How does a small protein grip a site that offers both a strand edge, whose backbone needs hydrogen bonds, and a greasy helix flanked by charges? That is the problem on our target, serine acetyltransferase from Enterobacteriaceae.

Here is the target sequence: MNCIGEGLVIWHLNGIIINPECKIGSNCSLSAGVVIGHAKGRVPYIGNNVHIMLGTKILGANVCNNVTIGAASLVIKDITEPYTVWAGHPAKILSTNYNSDHIKQGLLIEEMKERFL

We start from this 66-residue minibinder: QSFAKVIQLVIKIVSSGEYKSLKSPSIKKLDDDTFKFEIGDYTVLAKVDKIDDGDYKLFVFILKRN

The predicted pose of the binder on its target:
């Protein structure tokens, strides 16, 4: 069994554009107006437990595990520091957040595996 | 076919309300808020929470079948 995109949460379903060749890890979230797109010859790789608020664009940049990106941000450079919060146009680091594991979402992933798989 | 295209199709099916019809053999209701979609080589399990008219929260779990 090959699990792809485990436990993705999508808030508000409008205006979401995801490049068909991008990869998104487990326990992620995204919302209306999020674009994950090709730029500069690169298709984004999004790690695990990445939370992308509404209106944010991730273009030709990779995002490591355990990152939160605030609303209406522009991510055009790789984010390589886990447990961080980013925002702005262009996005810049705002803080660290070591409580960003989203344990309730993680528990729902395991519940779905047990109940329906 | 990619999981991104599968996600886009699930979004379309849910936002249109088509997921409720249950007349399609590719859509099956598993409980009060959980649905199974068979899309190409993918099985999608989705919890569908209606926030407002035309506005939804999805929790999706995508598996590629062999």
């Amino acid at each position: 069994m090959n699990c792809i995109g485990e436990g993705l949460v999508i808030w508000h379903l409008n205006g979401i554009i995801i490049n068909p060749e991008c990869k998104i890890g487990s326990n992620c979230s995204l919302s209306a107006g999020v674009v994950i797109g090709h730029a500069k010859g690169r298709v984004p790789y999004i790690g695990n437990n990445v939370h992308i608020m509404l209106g944010t664009k991730i273009l030709g940049a990779n995002v490591c595990n355990n990152v939160t990106i605030g609303a209406a941000s522009l991510v055009i450079k790789d984010i390589t520091e886990p447990y961080t919060v980013w925002a702005g146009h262009p996005a810049k680091i705002l803080s660290t957040n070591y409580n960003s594991d989203h344990i309730k979402q993680g528990l729902l992933i395991e519940e779905m595996k047990e109940r329906f798989l | 076919q990619s999981f991104a295209k599968v996600i886009q199709l699930v979004i379309k099916i849910v936002s249109s309300g088509e997921y409720k019809s249950l007349k399609s053999p590719s859509i099956k209701k598993l409980d009060d808020d959980t649905f199974k979609f068979e899309i190409g080589d993918y099985t999608v399990l989705a919890k569908v929470d209606k926030i407002d008219d035309g506005d939804y929260k999805l929790f999706v779990f995508i598996l590629k079948r062999n």

All the structures and binding outcomes here are computed estimates, and none has been measured.

The binder's fourth strand pairs with the target's strand edge, using the backbone of Y56, L58 and V60. Binder F59 and F61 reach the target helix around I109, while the binder's first helix lies against target loops around L13 and P20. Each step modifies the running best and is compared with it.

Step 1 makes the substitutions D31→F, D55→E, K57→L and F61→I. Loop residue D31 forms a salt bridge with target R115. On the fourth strand, D55 hydrogen-bonds to target H12, K57 touches target V9 and W11, and F61 meets target E6, I109, K113 and L117. The result is a far poorer predicted binder. F31 rests against target R115 and F116 but cannot pair charges, L57 loses target V9, and I61 trades target L117 for M112. Any of these losses may contribute.

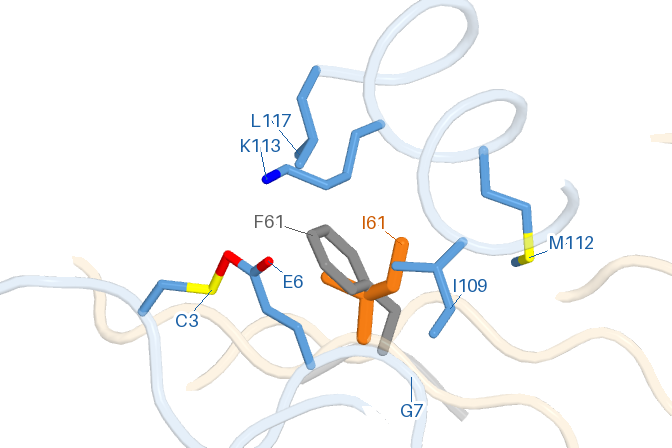
Binder F61→I, with the old side chain gray, the new one orange, and target residues including I109, M112 and L117 blue. In every panel, a dashed line is a polar contact in that particular model; a bond that most other predictions lack is treated as absent in the text.

Step 2 tries T34→M, D55→H, L63→Y and K64→Q. T34, on the second strand, touches target F116, and D55 bonds to target H12. L63 and K64 graze target N2, and L63 also grazes target L117. This is a much poorer predicted binder. It cannot be placed reliably on the target, so contacts offer no explanation.

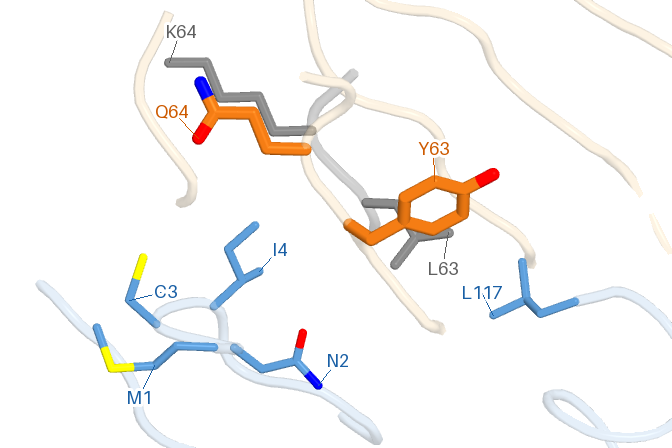
Binder L63→Y and K64→Q, with target M1, N2 and L117.

Step 3 is V60→L alone. V60 pairs with the backbone of target G7 and L8 and leans against L8. We get a better predicted binder, which becomes the running best. Leucine keeps those contacts, while binder I11 gains target I16 and binder K47 loses target L108. The longer side chain may subtly shift how the binder sits.

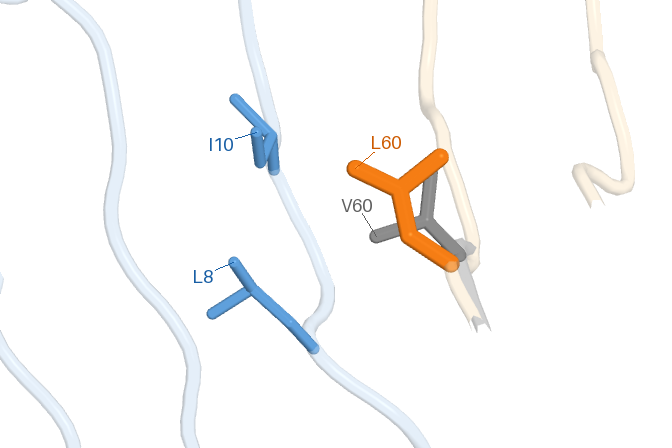
Binder V60→L, with target L8 and I10.

Step 4 combines A4→L, I7→L, D31→L and L60→M. In the first helix, A4 touches target I18 and P20, and I7 touches target L8 and I18. D31 pairs with target R115, and L60 lies against target L8. The design is a far poorer predicted binder. The salt bridge goes, L7 only brushes the target, and M60 shifts to target I10. Binder Q8 also loses its bond to target I16, so a loosened helix may share the blame.

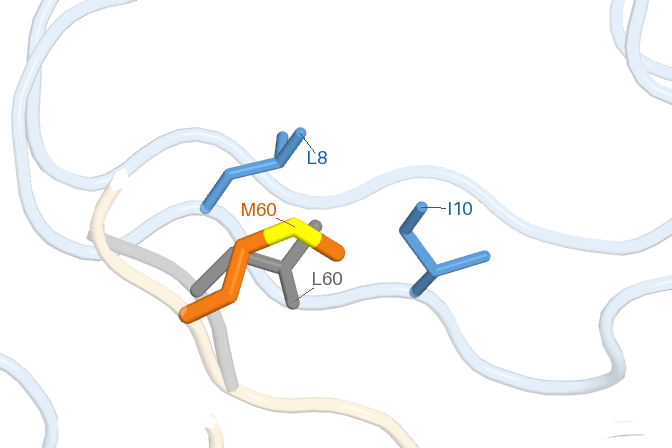
Binder L60→M, with target L8 and I10.

Step 5 puts Y56→W, K57→Y and F61→W on the pairing strand. Y56 contacts target H12 and L13, K57 contacts target V9 and W11, and F61 spreads across the target helix. Out comes a much poorer predicted binder, with no trustworthy bound arrangement. Perhaps the large rings crowd the strand, but we have no contacts to check that against.

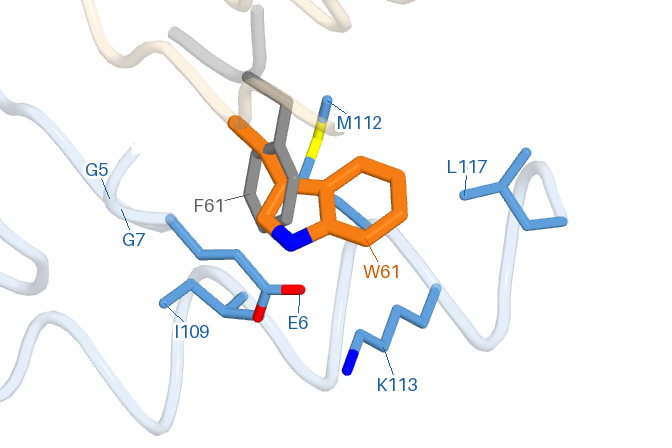
Binder F61→W, with target E6, I109, M112 and K113.

Step 6 brings A4→P, D55→E and F59→M. A4 touches target I18 and P20, D55 bonds to target H12, and F59 spans target G7, V9, L108, I109 and M112. This gives a far poorer predicted binder. E55 loses the hydrogen bond, and M59 keeps only target V9 and L108. Proline retains alanine's contacts, though its rigid ring could alter the start of the helix.

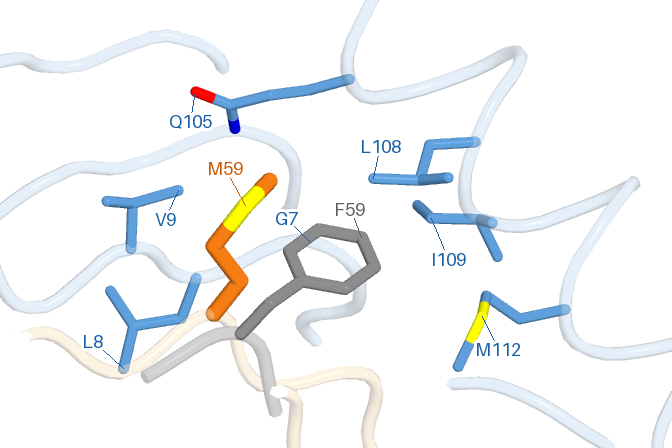
Binder F59→M, with target V9, L108, I109 and M112.

Step 7 makes D55→A, L63→F and R65→Y, at the two ends of the fourth strand. D55 bonds to target H12, L63 touches target M1, C3 and L117, and R65 skims target M1. It is a far poorer predicted binder. Both rings find target M1, but alanine cannot make the side-chain hydrogen bond, and binder L45 and K47 leave target M112. Packing at the target's terminus apparently does not compensate.

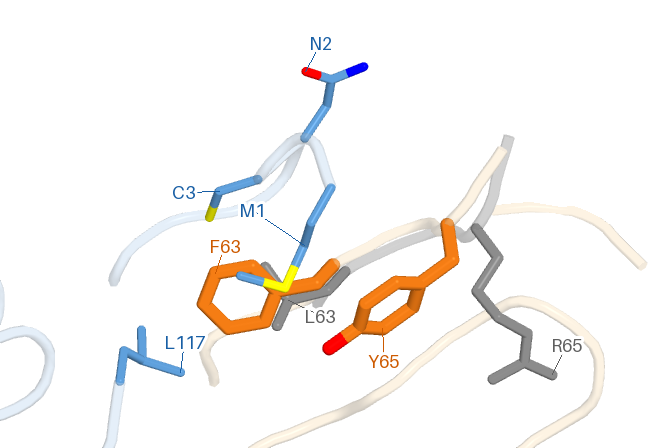
Binder L63→F and R65→Y, with target M1, C3 and L117.

Step 8 tries S2→T, F3→S and F61→L. S2 touches target P20, F3 begins the helix against target I4, G5 and I24, and F61 covers target E6 and the helix around M112. This is a better predicted binder, and we carry all three forward. T2 hydrogen-bonds to the backbone of target P20, and S3 to target N2 and the backbone of C3. L61 keeps target E6, I109 and M112. Small hydroxyl side chains plausibly suit these loops, although we cannot separate their effect from the leucine's.

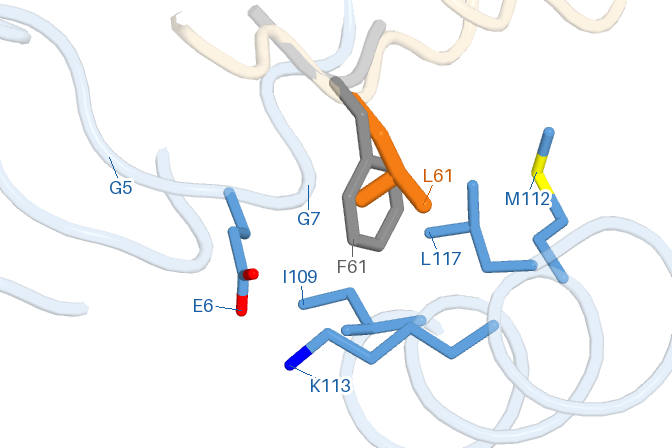
Binder F61→L, with target E6, I109 and M112.

Step 9 introduces D31→E, I51→P, I62→V and L63→K. D31 pairs with target R115, I51 on the third strand touches target W11, I62 contacts target N2 and I4, and L63 touches target L117. We get a much poorer predicted binder. Glutamate preserves the salt bridge, but the other positions largely let go. Lost hydrophobic packing is a likely cause, and proline may also distort its strand.

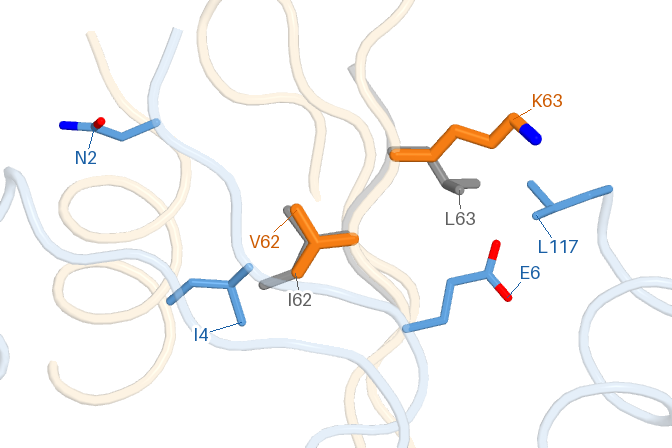
Binder I62→V and L63→K, with target N2, I4, E6 and L117.

Step 10 makes L30→Y, K47→R, K57→R and L61→M. L30 touches target F116, K47 touches target L108 near the positive R115, K57 lies on target V9 and W11, and L61 meets target E6, I109 and M112. The outcome is a far poorer predicted binder. R47 gains a salt bridge to target E111 but remains near R115, and R57 loses target V9. Binder T2 and S3 lose their hydrogen bonds, which may outweigh the new charge pair.

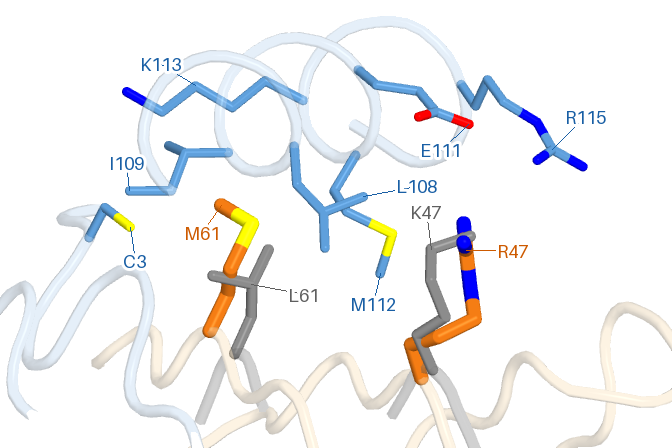
Binder L61→M and K47→R, with target E111, M112 and R115.

Step 11 combines Y56→K, L58→I and L63→R. Y56 and L58 pair with the backbone of target H12 and I10, respectively, and both touch target L13. L63 touches target L117. This is a much poorer predicted binder. I58 keeps its contacts, but K56 loses the backbone bond. R63 pairs with target E6 while approaching the positive K113, and binder L30 and T34 leave target F116. A frayed strand and charge repulsion could both matter.

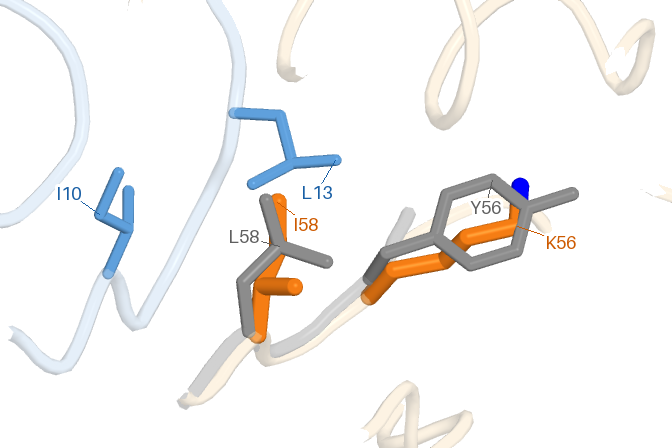
Binder L58→I and Y56→K, with target I10 and L13.

Step 12 tries Y42→W, I51→L and F59→L. On the third strand, Y42 grazes target M1 and I51 touches target W11, while F59 bridges the target's strand and helix. The result is a comparable predicted binder, so the running best stands. W42 reaches target N2, L51 moves to target H12, and L59 gives up target Q105 and M112. Gains and losses may roughly cancel.

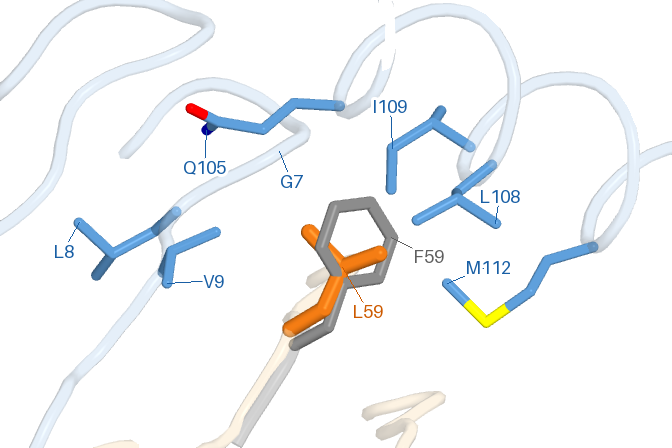
Binder F59→L, with target G7, V9, L108 and I109.

Step 13 brings A4→S, K5→M, K47→N and L60→P. A4 and K5 sit against target P20, K47 touches target L108, and L60 pairs with target G7 and L8. It is a poorer predicted binder. S4 gains hydrogen bonds to the backbone of target I18 and N19, M5 stays on target P20, and N47 hardly reaches the target. Proline has no amide hydrogen to donate, and the pairing at position 60 disappears, which is probably costly.

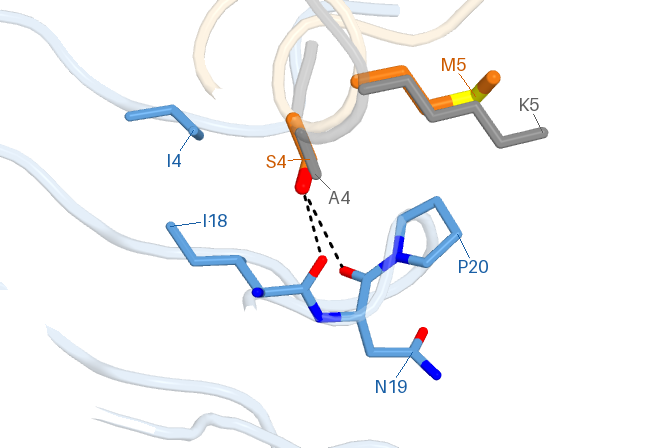
Binder A4→S and K5→M, with target I18, N19 and P20.

Step 14 makes I7→L, T34→I, F59→L and L60→V. I7 touches target I4, T34 touches target F116, F59 spans the target's strand and helix, and L60 pairs with target G7 and L8. We get a better predicted binder and a new running best. L7 touches target I4, L8 and I18, and I34 finds target M112. L59 keeps only target G7 and Q105, while V60 holds the pairing and touches target L8. Hydrophobic packing on either side of the strand may explain the gain. Notice that I7→L was part of a losing set earlier, and L60→V undoes a gain, so context seems to matter.

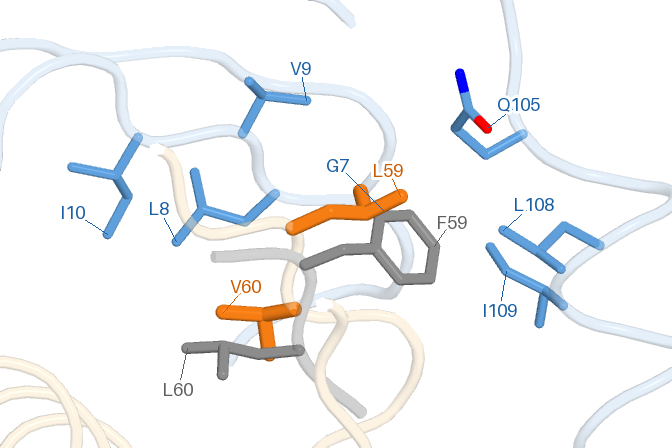
Binder F59→L and L60→V, with target G7, L8 and Q105.

Step 15 introduces V14→N, I34→Y, I51→S and I62→D. V14 touches target L13, I34 touches target M112, I51 brushes target H12, and I62 now lies against target K113 and L117. This is a far poorer predicted binder, and its position on the target is too uncertain to read contacts. Replacing greasy side chains with polar ones is a plausible cause.

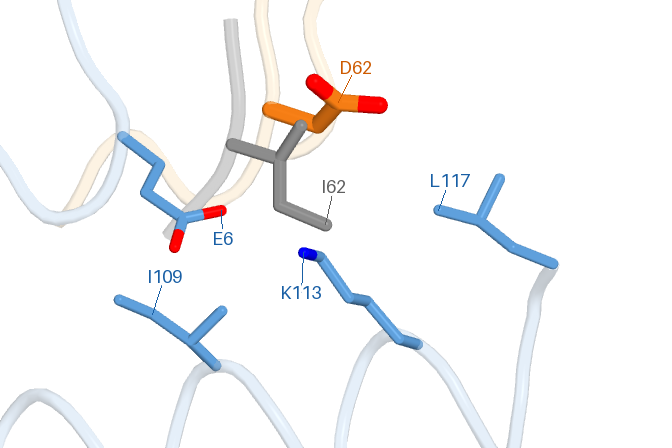
Binder I62→D, with target E6, I109, K113 and L117.

Step 16 is L45→F alone, on the third strand, where leucine touches target M112 and L117. As a predicted binder it is about the same, and the running best stays. Phenylalanine touches the same residues, suggesting that there is room for a ring but little to gain from it.

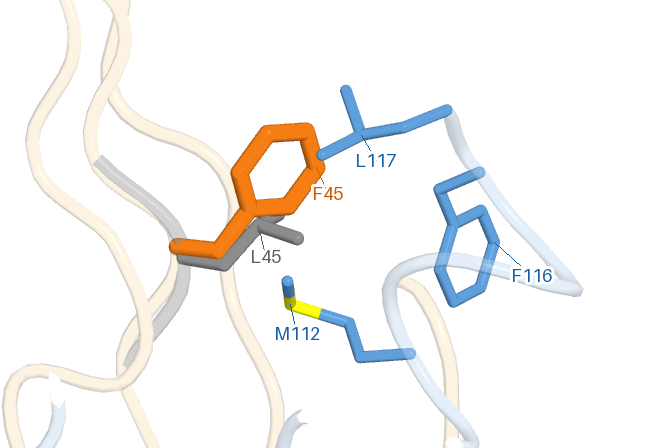
Binder L45→F, with target M112, F116 and L117.

The overall best is the design from step 14, a far better predicted binder than the start, with a confidently modelled interface. It carries S2→T, F3→S, I7→L, T34→I, F59→L and F61→L, with position 60 back at valine.

Here is its sequence: QTSAKVLQLVIKIVSSGEYKSLKSPSIKKLDDDIFKFEIGDYTVLAKVDKIDDGDYKLLVLILKRN

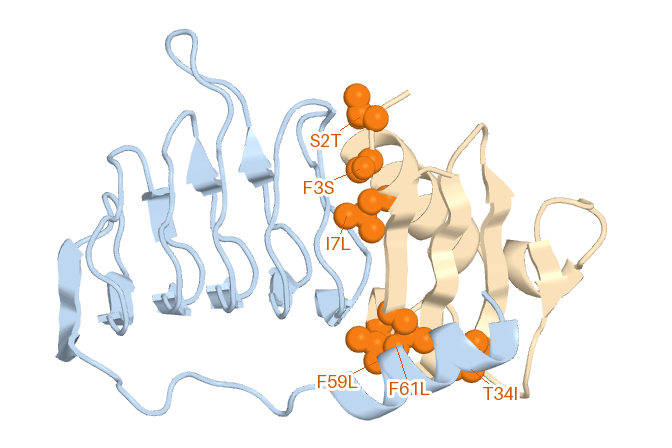
The final complex, with the target pale blue, the binder pale orange, and side chains that differ from the start as orange spheres.

So what does this target want? The predictions favor an intact pairing strand, with binder Y56, L58, V60 and L61 bonded to the target backbone between G7 and H12. Valine or leucine suits position 60, depending on context, and leucines suffice at 59 and 61. They favor aliphatic side chains on both sides of that strand: binder L7, I11 and V14 against target I4, L8, I10, L13 and I18, and binder L30, I34, L45 and I62 against target M112, F116 and L117. At the rim, the favored design has small hydroxyl residues at 2 and 3, D31 beside target R115, and D55 beside target H12.

What to avoid is less certain, because the losing substitutions all came in groups. The predictions disfavor designs that put proline in the strands, load the pairing strand with larger rings, or trade hydrophobic contacts for polar and charged ones, even when a new salt bridge appears.